Client: The target is an ATP-dependent DNA helicase: MAAFKTFLVETMIDNFMAKISSCQTIDGLEELEKYYDKRVKEVELKSSDDIAIRDALAGKRSEFEGDDEEQEEEF

The starting nanobody, numbered sequentially like the target, is: QLQLVESGGGLVQAGGSLRLSCTASGSSDFMGWFRQGPGKEREFVAVIDTDLGATYYVDSVKGRFTISRDNAKNTLYLQMNSLKSEDTAVYYCAAIRLSGGRLYIYWGKGTRVTVSS

Structure prediction before any mutation:
């Protein structure tokens, strides 16, 4: 049974990353963000997995909210 | 207080089909099927995420078994097609709750599936 927990967590993470990558709408992304917030409390993720997922979510959100954010390019 | 009641087991010829059902009295994060063949350890068969609906299968049943869930009836199904003698086992419905980084599995009584030649 310990091996099943490892399998389930790893497979869940892979599936979730794929769902983020294929997400086509802001509403869909918000559902994924809500699911992730719930799941993080219930599953102790490795820091590297947590960072990777949060980066993927943020990147996808940026695609929907526009990509022209101000950077530090003033003169 | 989580109760699981399986049904649908029986005797079927190789190549045949069978559908298992499981009714749960409460909620869980995942639901699934495990099986235990004669003289073997209980093994994972299939699981479904009760929120996202994602499904996962052991390789030996991919393409032959389909897990699904009727949310309105809180009922889990396993459609088993192209059955082989190796599929003979007691099949257990399982509910899986995640809490505090721990995985808790709740088992039904099991339903027997026998596949004959």
């Amino acid at each position: 049974m310990a091996a099943f927990k490892t399998f389930l967590v790893e497979t869940m993470i892979d599936n979730f990353m794929a769902k983020i990558s294929s997400c086509q709408t802001i509403d869909g992304l918000e559902e994924l963000e809500k699911y992730y917030d719930k799941r993080v409390k219930e599953v102790e993720l490795k820091s590297s997995d947590d960072i990777a997922i949060r980066d993927a979510l943020a990147g996808k959100r940026s695609e929907f909210e526009g990509d022209d954010e101000e950077q530090e390019e003033e003169f | 207080q989580l109760q699981l009641v399986e049904s649908g087991g029986g005797l079927v010829q190789a190549g045949g089909s069978l559908r298992l059902s499981c009714t749960a009295s409460g909620s869980s994060d995942f639901m699934g099927w495990f099986r235990q063949g004669p003289g073997k350890e209980r093994e994972f068969v299939a699981v479904i995420d009760t929120d996202l609906g994602a499904t996962y299968y052991v390789d030996s049943v991919k393409g032959r078994f389909t897990i699904s869930r009727d949310n309105a009836k809180n009922t889990l199904y396993l459609q088993m097609n192209s059955l082989k003698s190796e599929d003979t086992a007691v099949y257990y419905c399982a509910a899986i709750r995640l809490s505090g980084g721990r995985l808790y599995i709740y088992w039904g009584k099991g339903t027997r599936v026998t596949v004959s030649s």

Consultant: Structures and binding effects alike are computed predictions, not measurements.

Client: The first candidate swaps I96Y and S99Y in the binder. I96 rests on target F4, and S99 grazes target E42. True or false: the pair is predicted to favor binding.

Consultant: False; it is predicted to disfavor binding. No reliable pose emerges, so neither tyrosine can be singled out. The starting design remains the baseline.

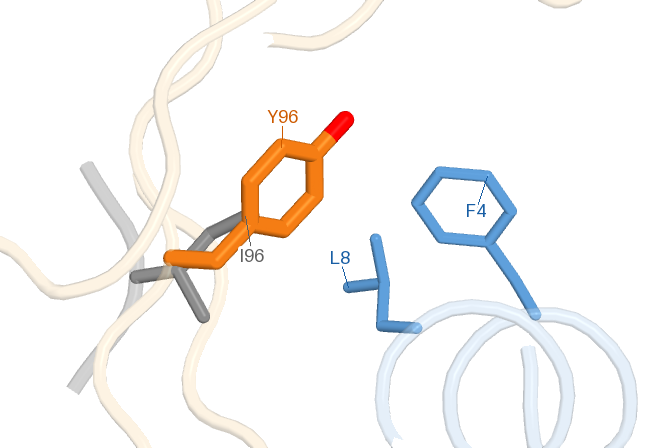
I96Y beside target F4 and L8, with the old side chain gray, the new one orange and target residues blue. Each close-up shows one of several predicted models, with close polar atoms joined by dashes; only those that persist from model to model count as bonds in the text.

Client: Binder F30 lies against target L8. Would F30Y likely compromise the hold?

Consultant: Yes, the predicted hold weakens. The swap only adds a hydroxyl, but the binder's placement is too uncertain to show why it hurts here.

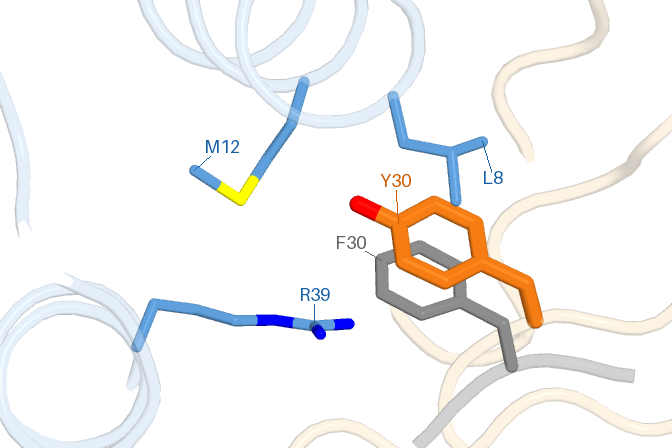
F30Y with target L8, M12 and R39.

Client: Binder L98 touches target E42 and V43. Is L98F a favorable change?

Consultant: Neutral in the prediction, so the baseline stays. The ring keeps those neighbors and reaches target K5, L8 and V9, yet the wider contact brings no clear benefit.

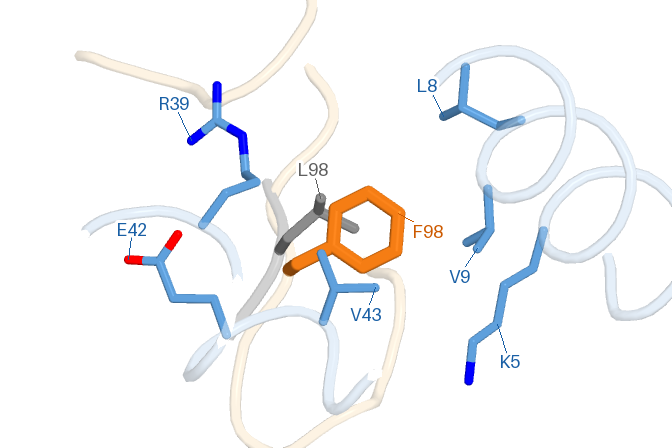
L98F among target K5, L8, V9, E42 and V43.

Client: Now L98F comes with D51V and G100R. Binder D51 touches target Y35 and forms a salt bridge with K38; binder G100 skims target K41, E42 and E44. Estimate the effect on binding.

Consultant: It is expected to improve, and all three swaps enter the baseline. V51 keeps target Y35, F98 reaches target K5 and V9, and R100 hydrogen-bonds through its backbone to target E42. Since L98F alone is neutral, the gain probably needs at least one of the other swaps.

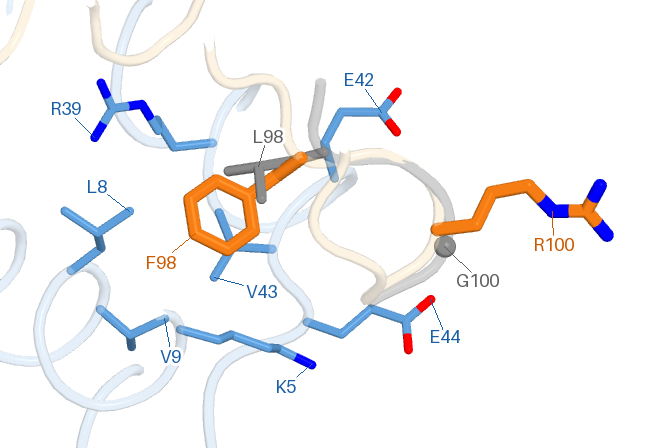
L98F and G100R near target K5, V9, E42 and V43.

Client: Binder F98 now sits against target K5, V9, E42 and V43. Is binding lower or higher after F98K?

Consultant: Much lower, by prediction, with no dependable pose. Despite nearby target E42, a charged lysine probably suits this valine-lined patch poorly.

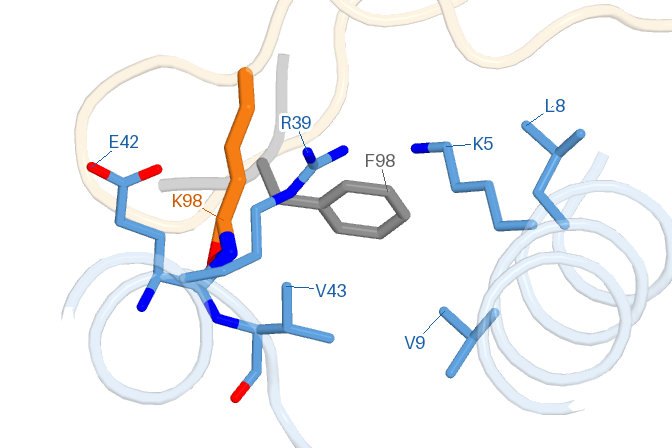
F98K among target K5, V9, E42 and V43.

Client: True or false: F98W, replacing the same ring, would favor binding.

Consultant: False; modelled binding declines. Tryptophan touches the same residues, but binder D29 and R100 each lose a backbone hydrogen bond. The bulkier ring may nudge the binder out of position.

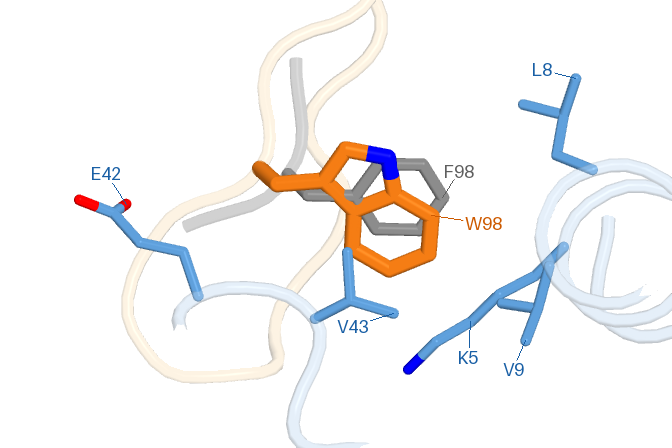
F98W with target K5, L8, V9, E42 and V43.

Client: Binder D29 hydrogen-bonds to target R39, V51 touches target Y35, and the G101 backbone bonds to target K5 and E42. Would D29I, V51T and G101S together compromise the hold?

Consultant: Yes, a weaker hold is expected. Without a trustworthy pose, the cause stays unresolved among the three.

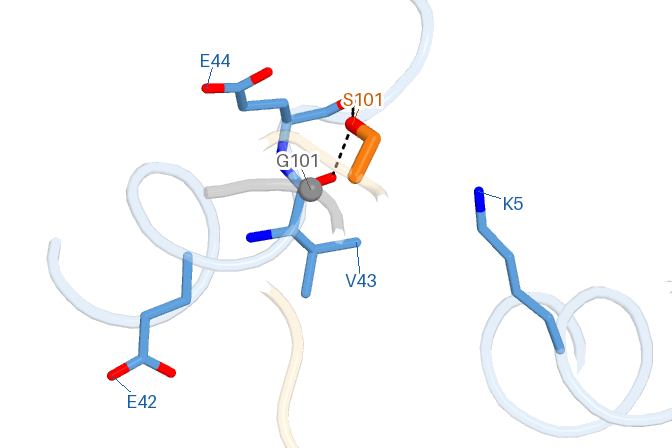
G101S near target K5, E42, V43 and E44.

Client: Is G101F with I105F favorable? Besides that glycine, it replaces binder I105, which touches target M1 and F4.

Consultant: No, it is predicted to be strongly unfavorable. Two added rings might crowd the interface, but there is no reliable structure to confirm that.

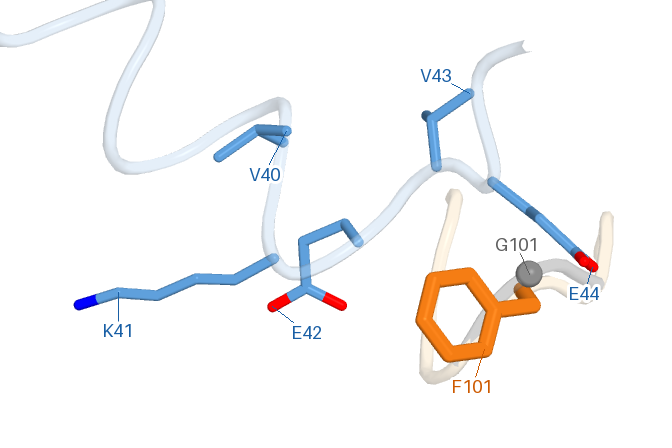
G101F beside target V40 through E44.

Client: Estimate the effect of F30V, Y56Q and F98V. Binder F30 touches target L8, Y56 meets target F7 and T11, and F98 covers the patch around target V9 and V43.

Consultant: They likely impair binding severely, and no convincing pose is predicted. Removing three aromatic rings plausibly strips away too much packing surface, though their individual costs are unknown.

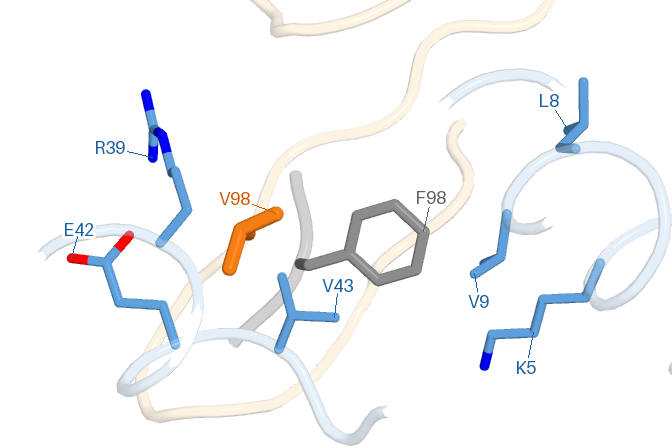
F98V among target K5, V9, E42 and V43.

Client: Binder D49 forms a salt bridge with target R39. Is binding lower or higher after D49L?

Consultant: Much higher in the prediction, so D49L joins the baseline. Leucine settles against target M12 and N15, while binder F30 gains target M12 and binder L103 gains target L8. Covering methionine with a nonpolar side chain apparently outweighs the salt bridge, perhaps because aspartate is costly to pull out of water.

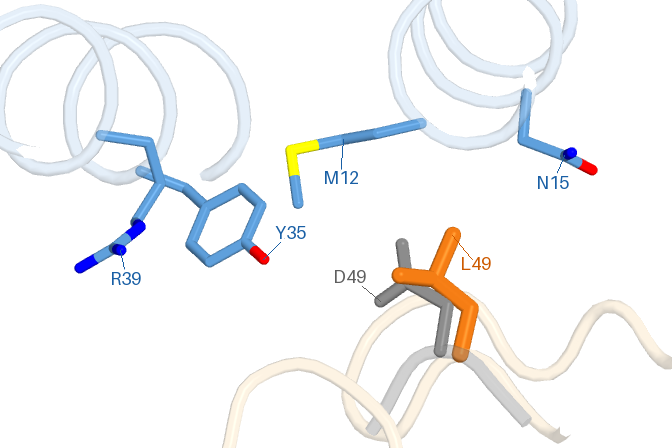
D49L with target M12, N15, Y35 and R39.

Client: Binder R97 has no consistent target contact. True or false: R97L would favor binding.

Consultant: False; computed binding drops. Leucine only brushes target R39, and binder I105 loses target F4, though other contacts appear. These shifts don't clearly explain the result.

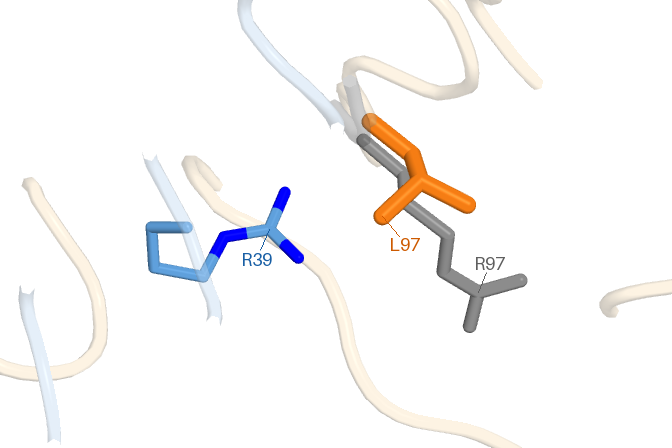
R97L beside target R39.

Client: Binder F30 now touches target L8 and M12, and A54 touches target N15. Would F30Y with A54G compromise the hold?

Consultant: Unlikely; the predicted hold tightens, and both enter the baseline. Y30 keeps its packing and hydrogen-bonds to the backbone of target L8, while the G54 backbone bonds to target N15. F30Y alone hurts the starting design, so its value may depend on G54 or earlier swaps such as D49L; alternatively, A54G may supply the gain.

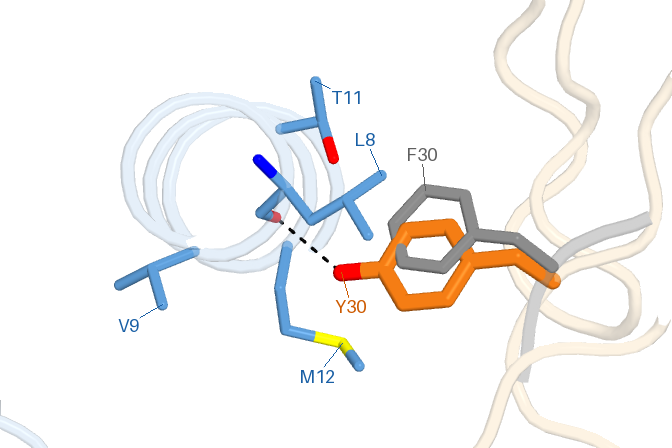
F30Y with target L8, V9, T11 and M12.

Client: Binder G101 still bonds to target K5 and E42, and L103 leans on target K5 and L8. Is G101Y with L103F favorable?

Consultant: No, unfavorable as modelled. Y101 keeps those bonds and lies along target E42 through E44, and F103 adds target F4. However, binder R100 loses its bond to the backbone of target E42, suggesting that the extra bulk disturbs the loop.

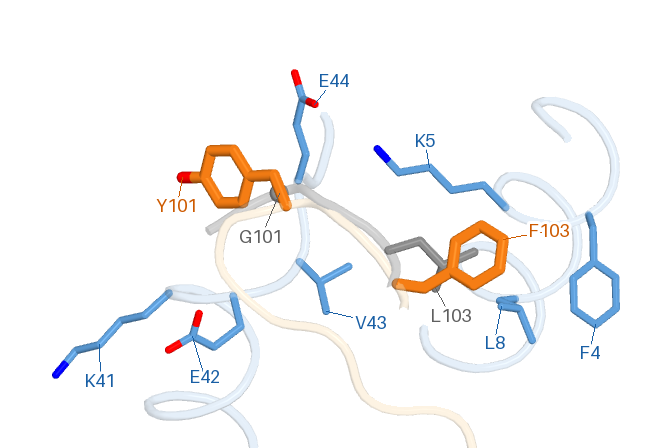
G101Y and L103F near target F4, K5, L8 and E42 through E44.

Client: Binder Y30 engages target L8 and M12, while F98 spans target K5, L8, V9, E42 and V43 and bonds to R39. Estimate the effect of Y30I with F98I.

Consultant: Predicted binding is greatly impaired. I30 keeps its packing but loses the hydrogen bond, and I98 retains only target V43. Isoleucine probably lacks the reach of the rings, although the two effects can't be separated.

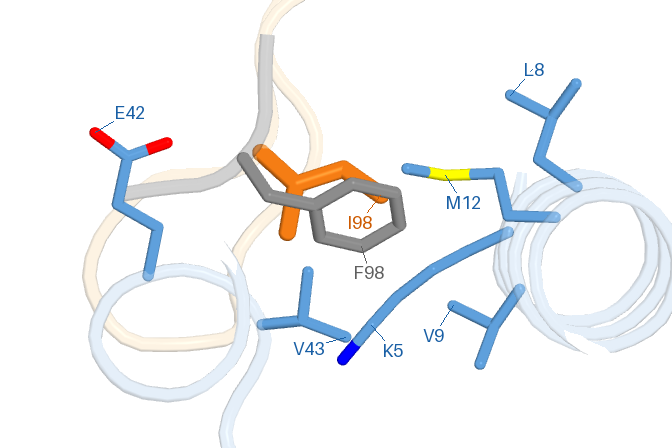
F98I among target K5, L8, V9, E42 and V43.

Client: Binder L52 touches target N15, F16 and Y35, and R97 now rests on target R39. Is binding lower or higher after L52F with R97L?

Consultant: Far lower, as computed. F52 gains target K19 and L32 but leaves N15, which also loses its hydrogen bonds with binder G54 and Y56. L97 scarcely reaches target R39. The disruption around N15 may matter, but R97L also hurts alone on an earlier baseline.

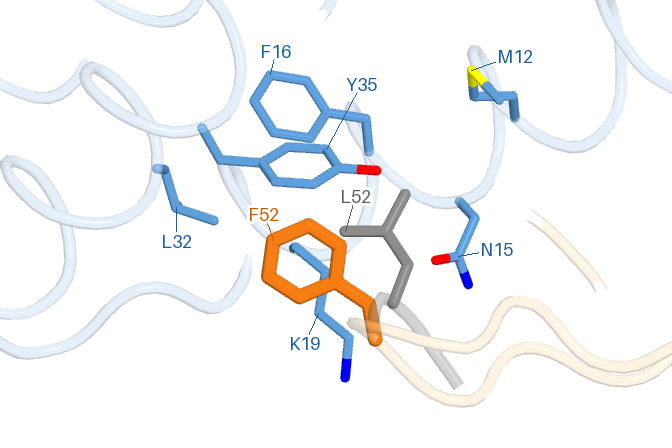
L52F with target N15, F16, K19, L32 and Y35.

Client: Binder L49 covers target T11, M12 and N15, and F98 fills its broad patch. True or false: L49N with F98L would favor binding.

Consultant: False; a large loss is predicted. N49 makes only glancing contacts, and L98 keeps the backbone bond to target R39 but packs against just V43. Leucine and phenylalanine are comparable at 98 in the starting design, so polar N49 is a plausible culprit, though this candidate doesn't isolate it.

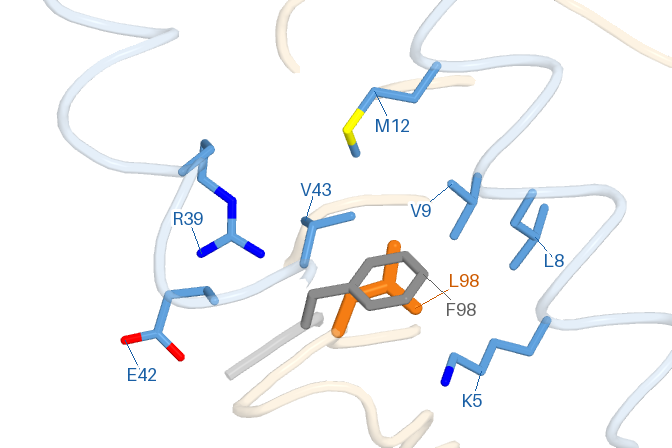
F98L among target K5, L8, V9, R39 and V43.

Client: Binder L103 contacts target K5 and L8. Would L103Q compromise the hold?

Consultant: Yes, severely, according to the prediction. Glutamine keeps both neighbors and adds a hydrogen bond to the backbone of target K5, but binder D29, L49 and F98 each lose a contact. The new bond probably cannot repay the cost of burying a polar amide.

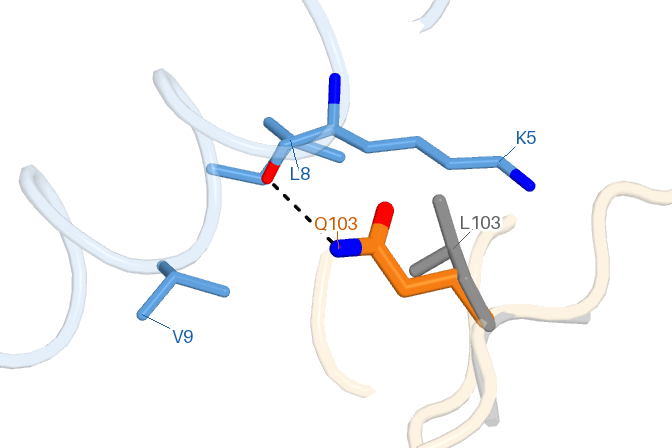
L103Q beside target K5, L8 and V9.

Client: Which design comes out best overall?

Consultant: The baseline carrying F30Y, D49L, D51V, A54G, L98F and G100R, predicted to bind far better than the start, with a confidently modelled interface: QLQLVESGGGLVQAGGSLRLSCTASGSSDYMGWFRQGPGKEREFVAVILTVLGGTYYVDSVKGRFTISRDNAKNTLYLQMNSLKSEDTAVYYCAAIRFSRGRLYIYWGKGTRVTVSS

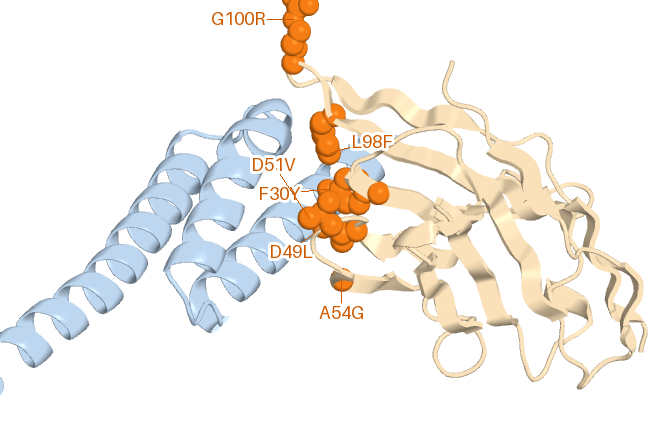
The final complex, with the target pale blue, the binder pale orange and side chains that differ from the start as orange spheres.

Client: What does this target want from a binder?

Consultant: The predictions favor well-fitted nonpolar side chains against its helices. The clearest cases are binder L49 on target M12, L103 on target K5 and L8, and F98 reaching from target V9 to V43. In the best design, binder F34, F44 and I96 also surround target F4, while binder V51 and L52 cover target Y35.

Polar contacts complete that fit: binder Y30 bonds to the backbone of target L8, binder G54 and Y56 to target N15, and the backbones of binder R100 and G101 to target E42. Binder D29 forms a salt bridge with target R39.

On the binder, the predictions favor keeping R97 and avoiding aspartate at 49, lysine or tryptophan at 98, and glutamine at 103. Combined swaps also suggest, less firmly, keeping a ring at 30, leucine at 52 and glycine at 101. Extra contacts alone do not ensure better predicted binding.